# Fitting a helical minibinder to cyanophycinase

This site on cyanophycinase from the Microgenomates group posed a problem of mixed chemistry. Positively charged side chains lay beside tyrosines, leucines and exposed loop backbone, so a binder had to accommodate charge, nonpolar surface and hydrogen-bonding groups within one patch.

Target sequence: MMRLYLFGGAETDQGQAPKLKQLINKVLAQIRPRQLLHIPYARIKVPKGEEDVWGEGWVSKDLDLKEIELLDARNAFDIERADKPTIFMNGGPQIDLLYEKITSDKSLYNLVMNANFIIGESAGSMISGEYIRTYKKNKAVVTKGLGILKETIIEAHYTQRRRYKLLRKEMKQVDAKYGIGIDSLTAAIIDTKTYPDKYQTIGYGLVEFIRKENLK

Starting binder, a 70-residue minibinder: DDDDDDDDKKEEIKILTSLLKQVIENGRPNTYVLTNFIKLFFKAGMSKEEILKLFKSLGNQKAIEILKAI

Backbone model:
């Protein structure tokens, strides 16, 4: 059984990052993990002017990791010593790189797929679906995700970036059974044992759960 | 085409109205959610008066007060 905390992200240009980090800290306080494995590949390149928010080391600086061992997926020694860590996958524009790094490293893949808890943010939430929106040659395409949530596609920054029509279009394009839209400063909490029948919402915004049979 | 733009905005308003009804039905939406919906309705082409009428029909006094302050 796995529990996912899928955050929709933060509108960084509106100063939302501190509130998102507070919500993540509340989740960490509930889980109380011995180890947190940070998988940073969605945001290797930090946008210019955002170093104070998302620059190297931000996880250890801004998250409350008291009595939590922080591991970094880029470090082979950290992968080797990981023992059922809680997984943290941040957002960023490089969801393709995130997917490639997880699926091409058997040890990392197994740590993710066998985790008890996954915390995702933006791209790090979207990757849990069977389908993900990505870009090839500057065109939006829908490709394979990790498939933790079967027959599902997920959109982050949902209403803030007006993605509700996009999500419906993507669901039709790949014939997905389920769509999940997750607002910024908001998380969907999903237990794989009861998905798709149950989910919870925490944070400030909304989560929309769309079933294929309710599409027009 | 101008007609395509209008149809797109009408569909957006239908989706937003459905989402707002769900949020109200599931609880008492906070200021963050309500302010976000106001912005989205404006972007979709609703006037302040049309949004006010919608909020009144839904009976949400907090949403009415937030809109009137704008």

All structures here were computed, and every binding outcome was inferred from those models rather than measured.

The binder's first helix lay against the target's helix around Tyr164 and reached toward Leu206. A connecting loop led into its second helix, which faced the target loops bearing Thr159, Leu185 and Tyr204. Each round made one mutation in the best design so far.

## The connecting loop and the binder's periphery

The first round made R28K in the binder's loop, where Arg28 had no steady contact with the target. The model suggested that this left affinity about where it was. Lysine kept the positive charge and likewise found no partner, so the arginine stayed.

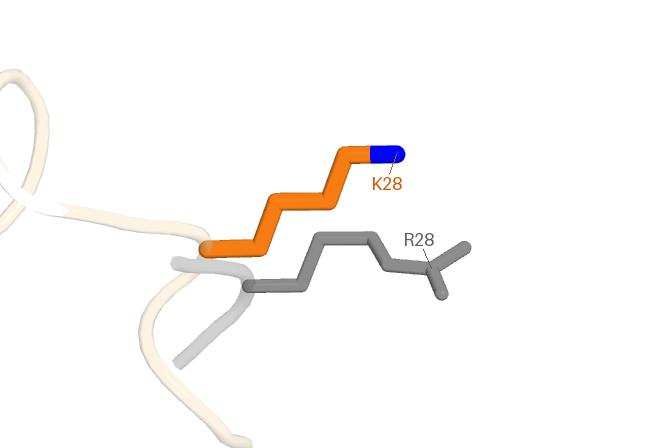
R28K, with no target residue near enough to draw; close-ups show the old side chain in gray, the new one in orange and any target residues in blue. In every panel, a dashed line is a polar contact in that particular model; the discussion ignores those that don't recur across predictions.

Next came N60T, at a binder loop residue that also made no lasting target contact. Predicted binding strength was higher than for the starting design. Thr60 did not engage the target either, but the binder's Tyr32 gained a hydrogen bond to the backbone of target Ser184. The branched threonine may have shifted the fold subtly, though the contacts did not show how. N60T was carried forward.

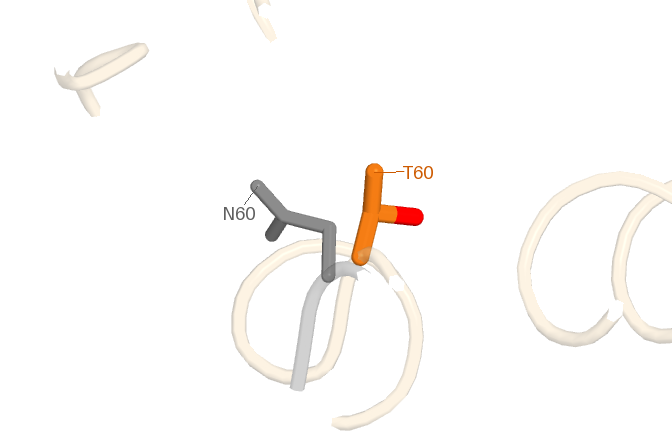
N60T, with no target residue close enough to be drawn.

The binder's Asn30 hydrogen-bonded to the backbone of target Tyr204. With N30D, the modelled hold on the target loosened. Aspartate made no steady contact, and nearby Tyr32 lost its links to target Gln160, Ser184 and Leu185, bonding to target Gln16 instead. Asparagine's amide can donate a hydrogen bond and a carboxylate cannot, which may explain why this anchor failed. Asn30 was retained.

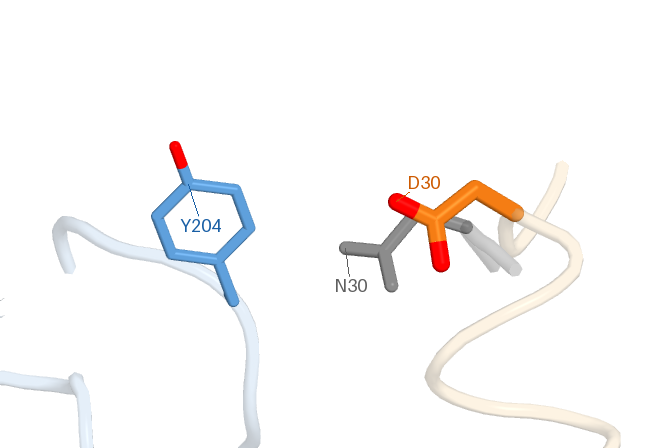
N30D beside target Tyr204.

## The second helix and the Thr159 loop

L40M replaced a binder leucine that rested against target Thr159 and Arg162. The mutant's predicted binding was diminished. Methionine still met Arg162 but no longer Thr159, suggesting that a branched leucine filled this space better than a slender, flexible chain. The mutation was dropped.

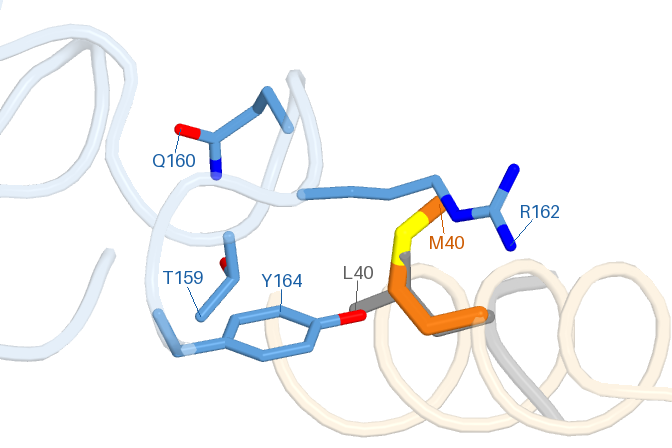
L40M among target Thr159, Gln160, Arg162 and Tyr164.

One turn away, N36I replaced the binder asparagine that hydrogen-bonded to target Thr159. In this variant, the computed interaction was weakened. Isoleucine only grazed target Thr159, Gln160 and Asp183. The binder's Tyr32 traded its Ser184 bond for one to target Gln16, and Leu40 picked up target Tyr164. A nonpolar side chain probably had little to offer such polar neighbors, and Asn36 stayed.

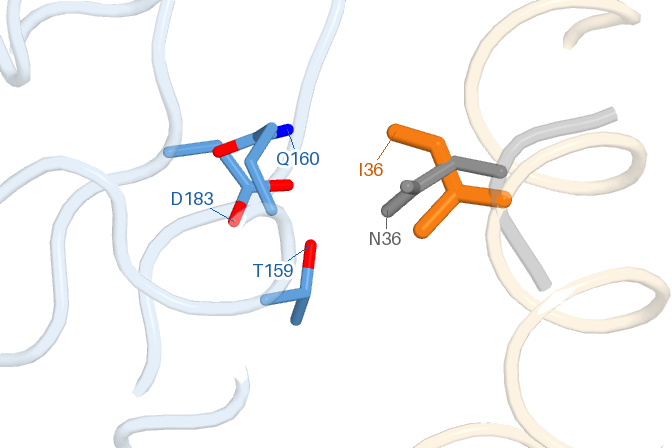
N36I near target Thr159, Gln160 and Asp183.

## The two helices, from Lys165 to Leu206

In the binder's first helix, Asp8 formed a salt bridge and a backbone hydrogen bond with target Lys165. The model suggested that D8N left affinity essentially unchanged. The neutral asparagine hardly reached Lys165, so this pairing apparently contributed little, as is common for salt bridges exposed to water. Asp8 remained.

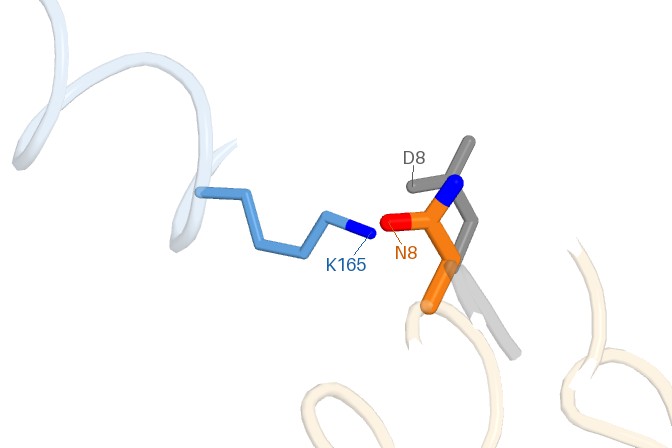
D8N next to target Lys165.

V33L enlarged a second-helix residue that, in the best design so far, just brushed target Tyr204. Predicted binding strength seemed level with that design. Leucine settled against target Gly205 and Leu206, so there was room for it, but the added contact brought no clear benefit. Valine was kept.

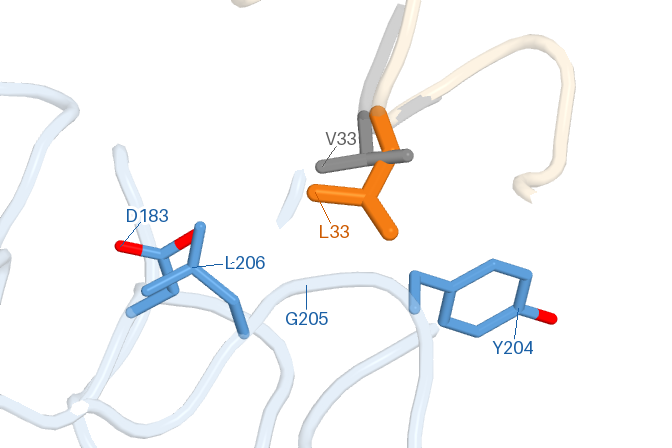
V33L with target Asp183, Tyr204, Gly205 and Leu206.

E12D shortened a first-helix glutamate that formed a salt bridge with target Arg162 and both hydrogen-bonded to and leaned on target Tyr164. With this mutation, the binder's predicted grip slackened. Aspartate kept the Tyr164 contacts but paired with target Lys165 instead, while the binder's Lys43 also lost touch with Arg162. Glutamate's extra methylene probably supplied the reach needed for the arginine, and Glu12 stayed.

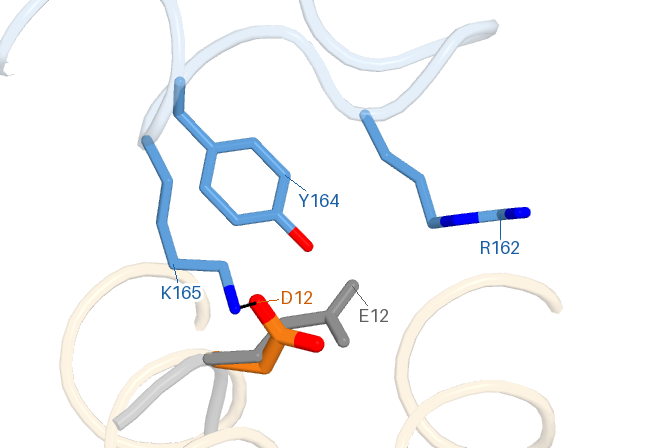
E12D among target Arg162, Tyr164 and Lys165.

I15P put proline in place of a binder isoleucine that nestled against target Tyr164, Lys165 and Arg168. Predicted binding was greatly diminished. The variant could not be placed on the target with confidence, so its contacts were unknown. Proline lacks a backbone amide hydrogen and probably disrupted the helix, besides removing isoleucine's nonpolar bulk. It was discarded.

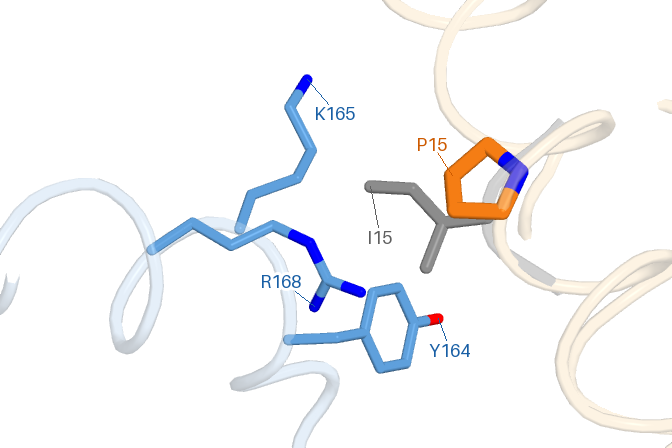
I15P, laid onto the earlier design's pose, with target Tyr164, Lys165 and Arg168.

## The connecting loop and the first helix

P29E changed a proline in the binder's loop that had no steady target contact. In this variant, the modelled interaction was strengthened. Glu29 found no partner itself, but its neighbor Arg28 now lay against target Thr201 and hydrogen-bonded to the backbone of target Gly203 and Gly205. Removing the rigid proline ring may have freed the loop to present that arginine, although a role for the new charge could not be excluded. P29E joined N60T in the best design so far.

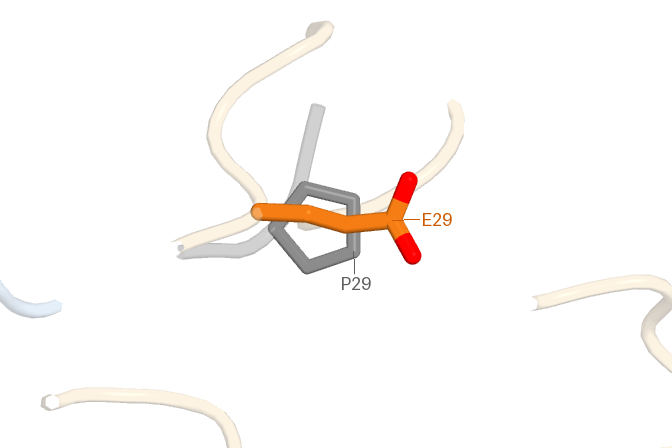
P29E, with no target residue close enough to be drawn.

The binder's Lys14 sat near a like charge, target Lys216. The model suggested that reversing it with K14E left affinity much as before. The glutamate formed no lasting contact, and the repulsion it removed had probably been mild. Lys14 was retained.

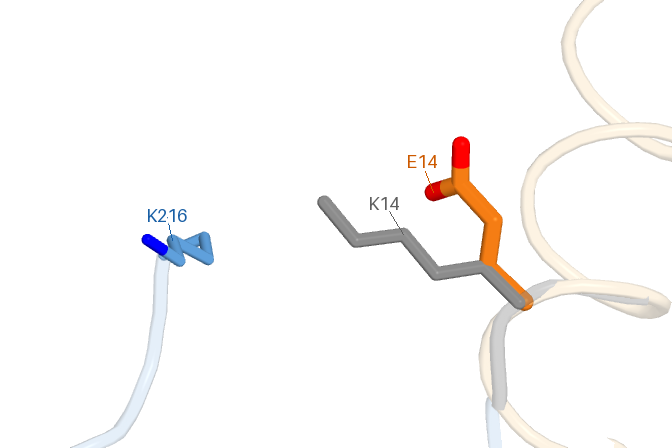
K14E near target Lys216.

D8N was then tried on the updated binder, where Asp8 still had its salt bridge and backbone hydrogen bond to target Lys165. Computed binding strength again seemed level with the best design so far. This time asparagine kept the backbone bond and lost only the ionic pairing, further evidence that the charge was dispensable. The mutation was not adopted.

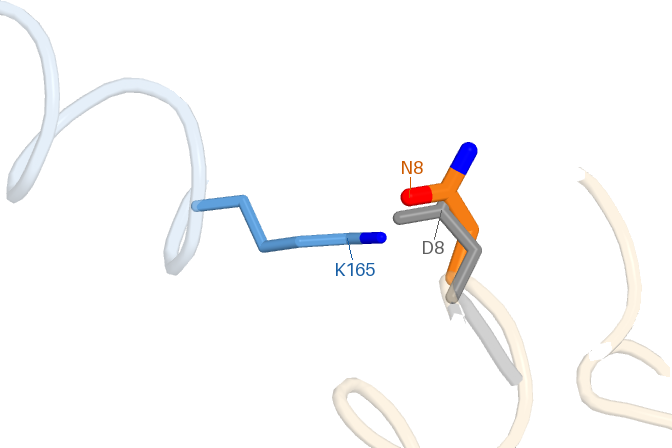
D8N in the updated binder, beside target Lys165.

## The second helix and the Lys165 edge

L40E introduced a charge where the binder's Leu40 lay against target Thr159 and Arg162. The predicted hold on the target loosened sharply. Glutamate touched Arg162 and formed a salt bridge with it but, like methionine, lost Thr159. Elsewhere, the binder's Leu19 gained contact with target Tyr164, and its Gln22 lost a bond to the backbone of target Val207. The new ion pair apparently could not repay the lost fit and the cost of stripping water from a carboxylate, so leucine stayed.

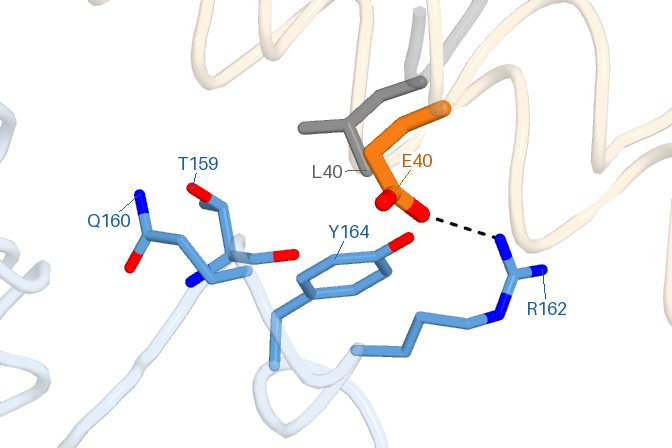
L40E among target Thr159, Gln160, Arg162 and Tyr164.

Y32I removed a binder tyrosine that hydrogen-bonded to target Gln160 and the Ser184 backbone while covering Leu185, Tyr204 and Gly205. The mutant's predicted binding was preserved. Isoleucine made neither hydrogen bond, but it fitted against target Lys19, Leu185 and Tyr204. Nonpolar contact seemed sufficient here, which cast doubt on the Ser184 bond as the explanation for N60T. Tyr32 was kept.

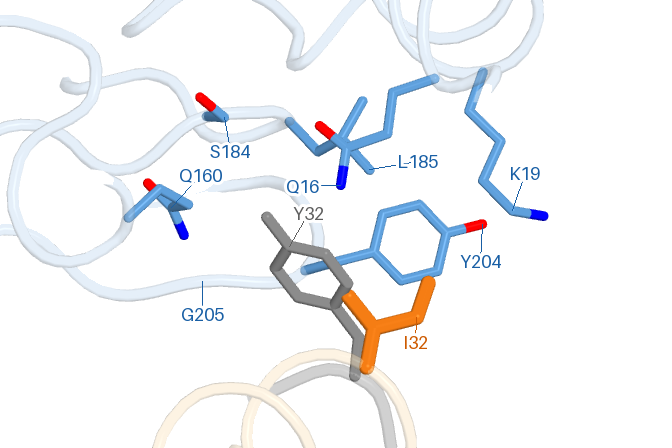
Y32I with target Gln16, Lys19, Gln160, Ser184, Leu185, Tyr204 and Gly205.

E11D shortened a first-helix glutamate that only skimmed target Lys165. In this variant, the expected interaction was about the same. Aspartate made equally faint contact, so length probably mattered little at this edge. Glu11 remained.

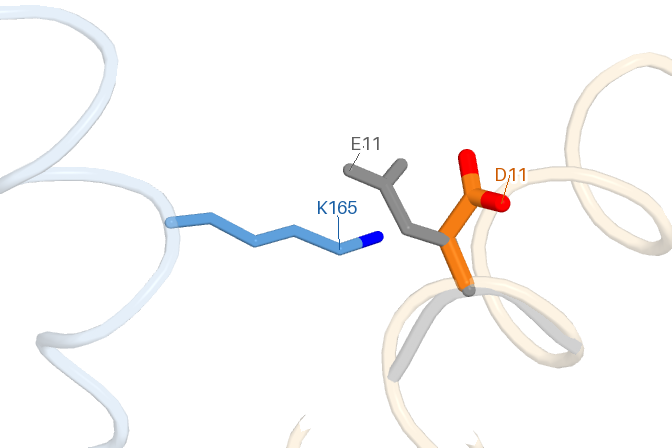
E11D beside target Lys165.

## The assembled interface

The best design overall carried N60T and P29E. It was predicted to bind far better than the starting design, with a confidently modelled interface, although neither new side chain made steady contact with the target.

Final binder: DDDDDDDDKKEEIKILTSLLKQVIENGRENTYVLTNFIKLFFKAGMSKEEILKLFKSLGTQKAIEILKAI

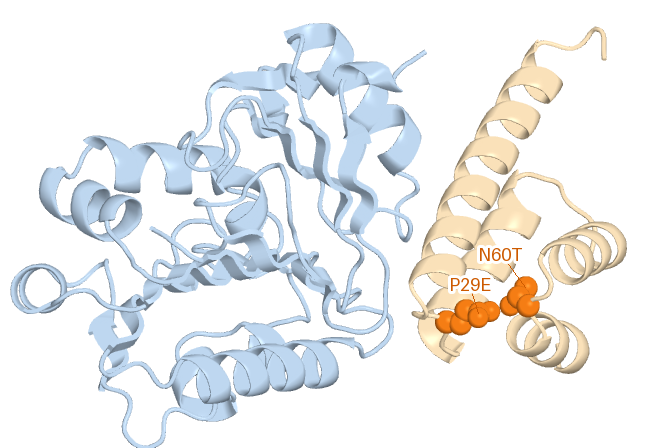
The final complex, with the target in pale blue, the binder in pale orange and the side chains of N60T and P29E as orange spheres.

Around target Tyr164 and Arg162, the predictions favored an unbroken first helix with nonpolar Ile15 and the long acidic Glu12. At target Thr159, they favored hydrogen-bonding Asn36 and branched, nonpolar Leu40. Along the target backbone from Thr201 to Gly205, they favored Asn30 and a loop able to present Arg28, here with Glu29 beside it and Thr60 elsewhere in the binder. The binder's Leu16 covered target Tyr164, and its Leu19, Val23 and Phe37 covered target Leu206, though these went untested.

Binder positions 8, 11, 14, 32 and 33 tolerated the substitutions tried. The predictions disfavored proline at 15, a shorter acid at 12, aspartate at 30, isoleucine at 36, and methionine or especially glutamate at 40, even though that glutamate formed a salt bridge.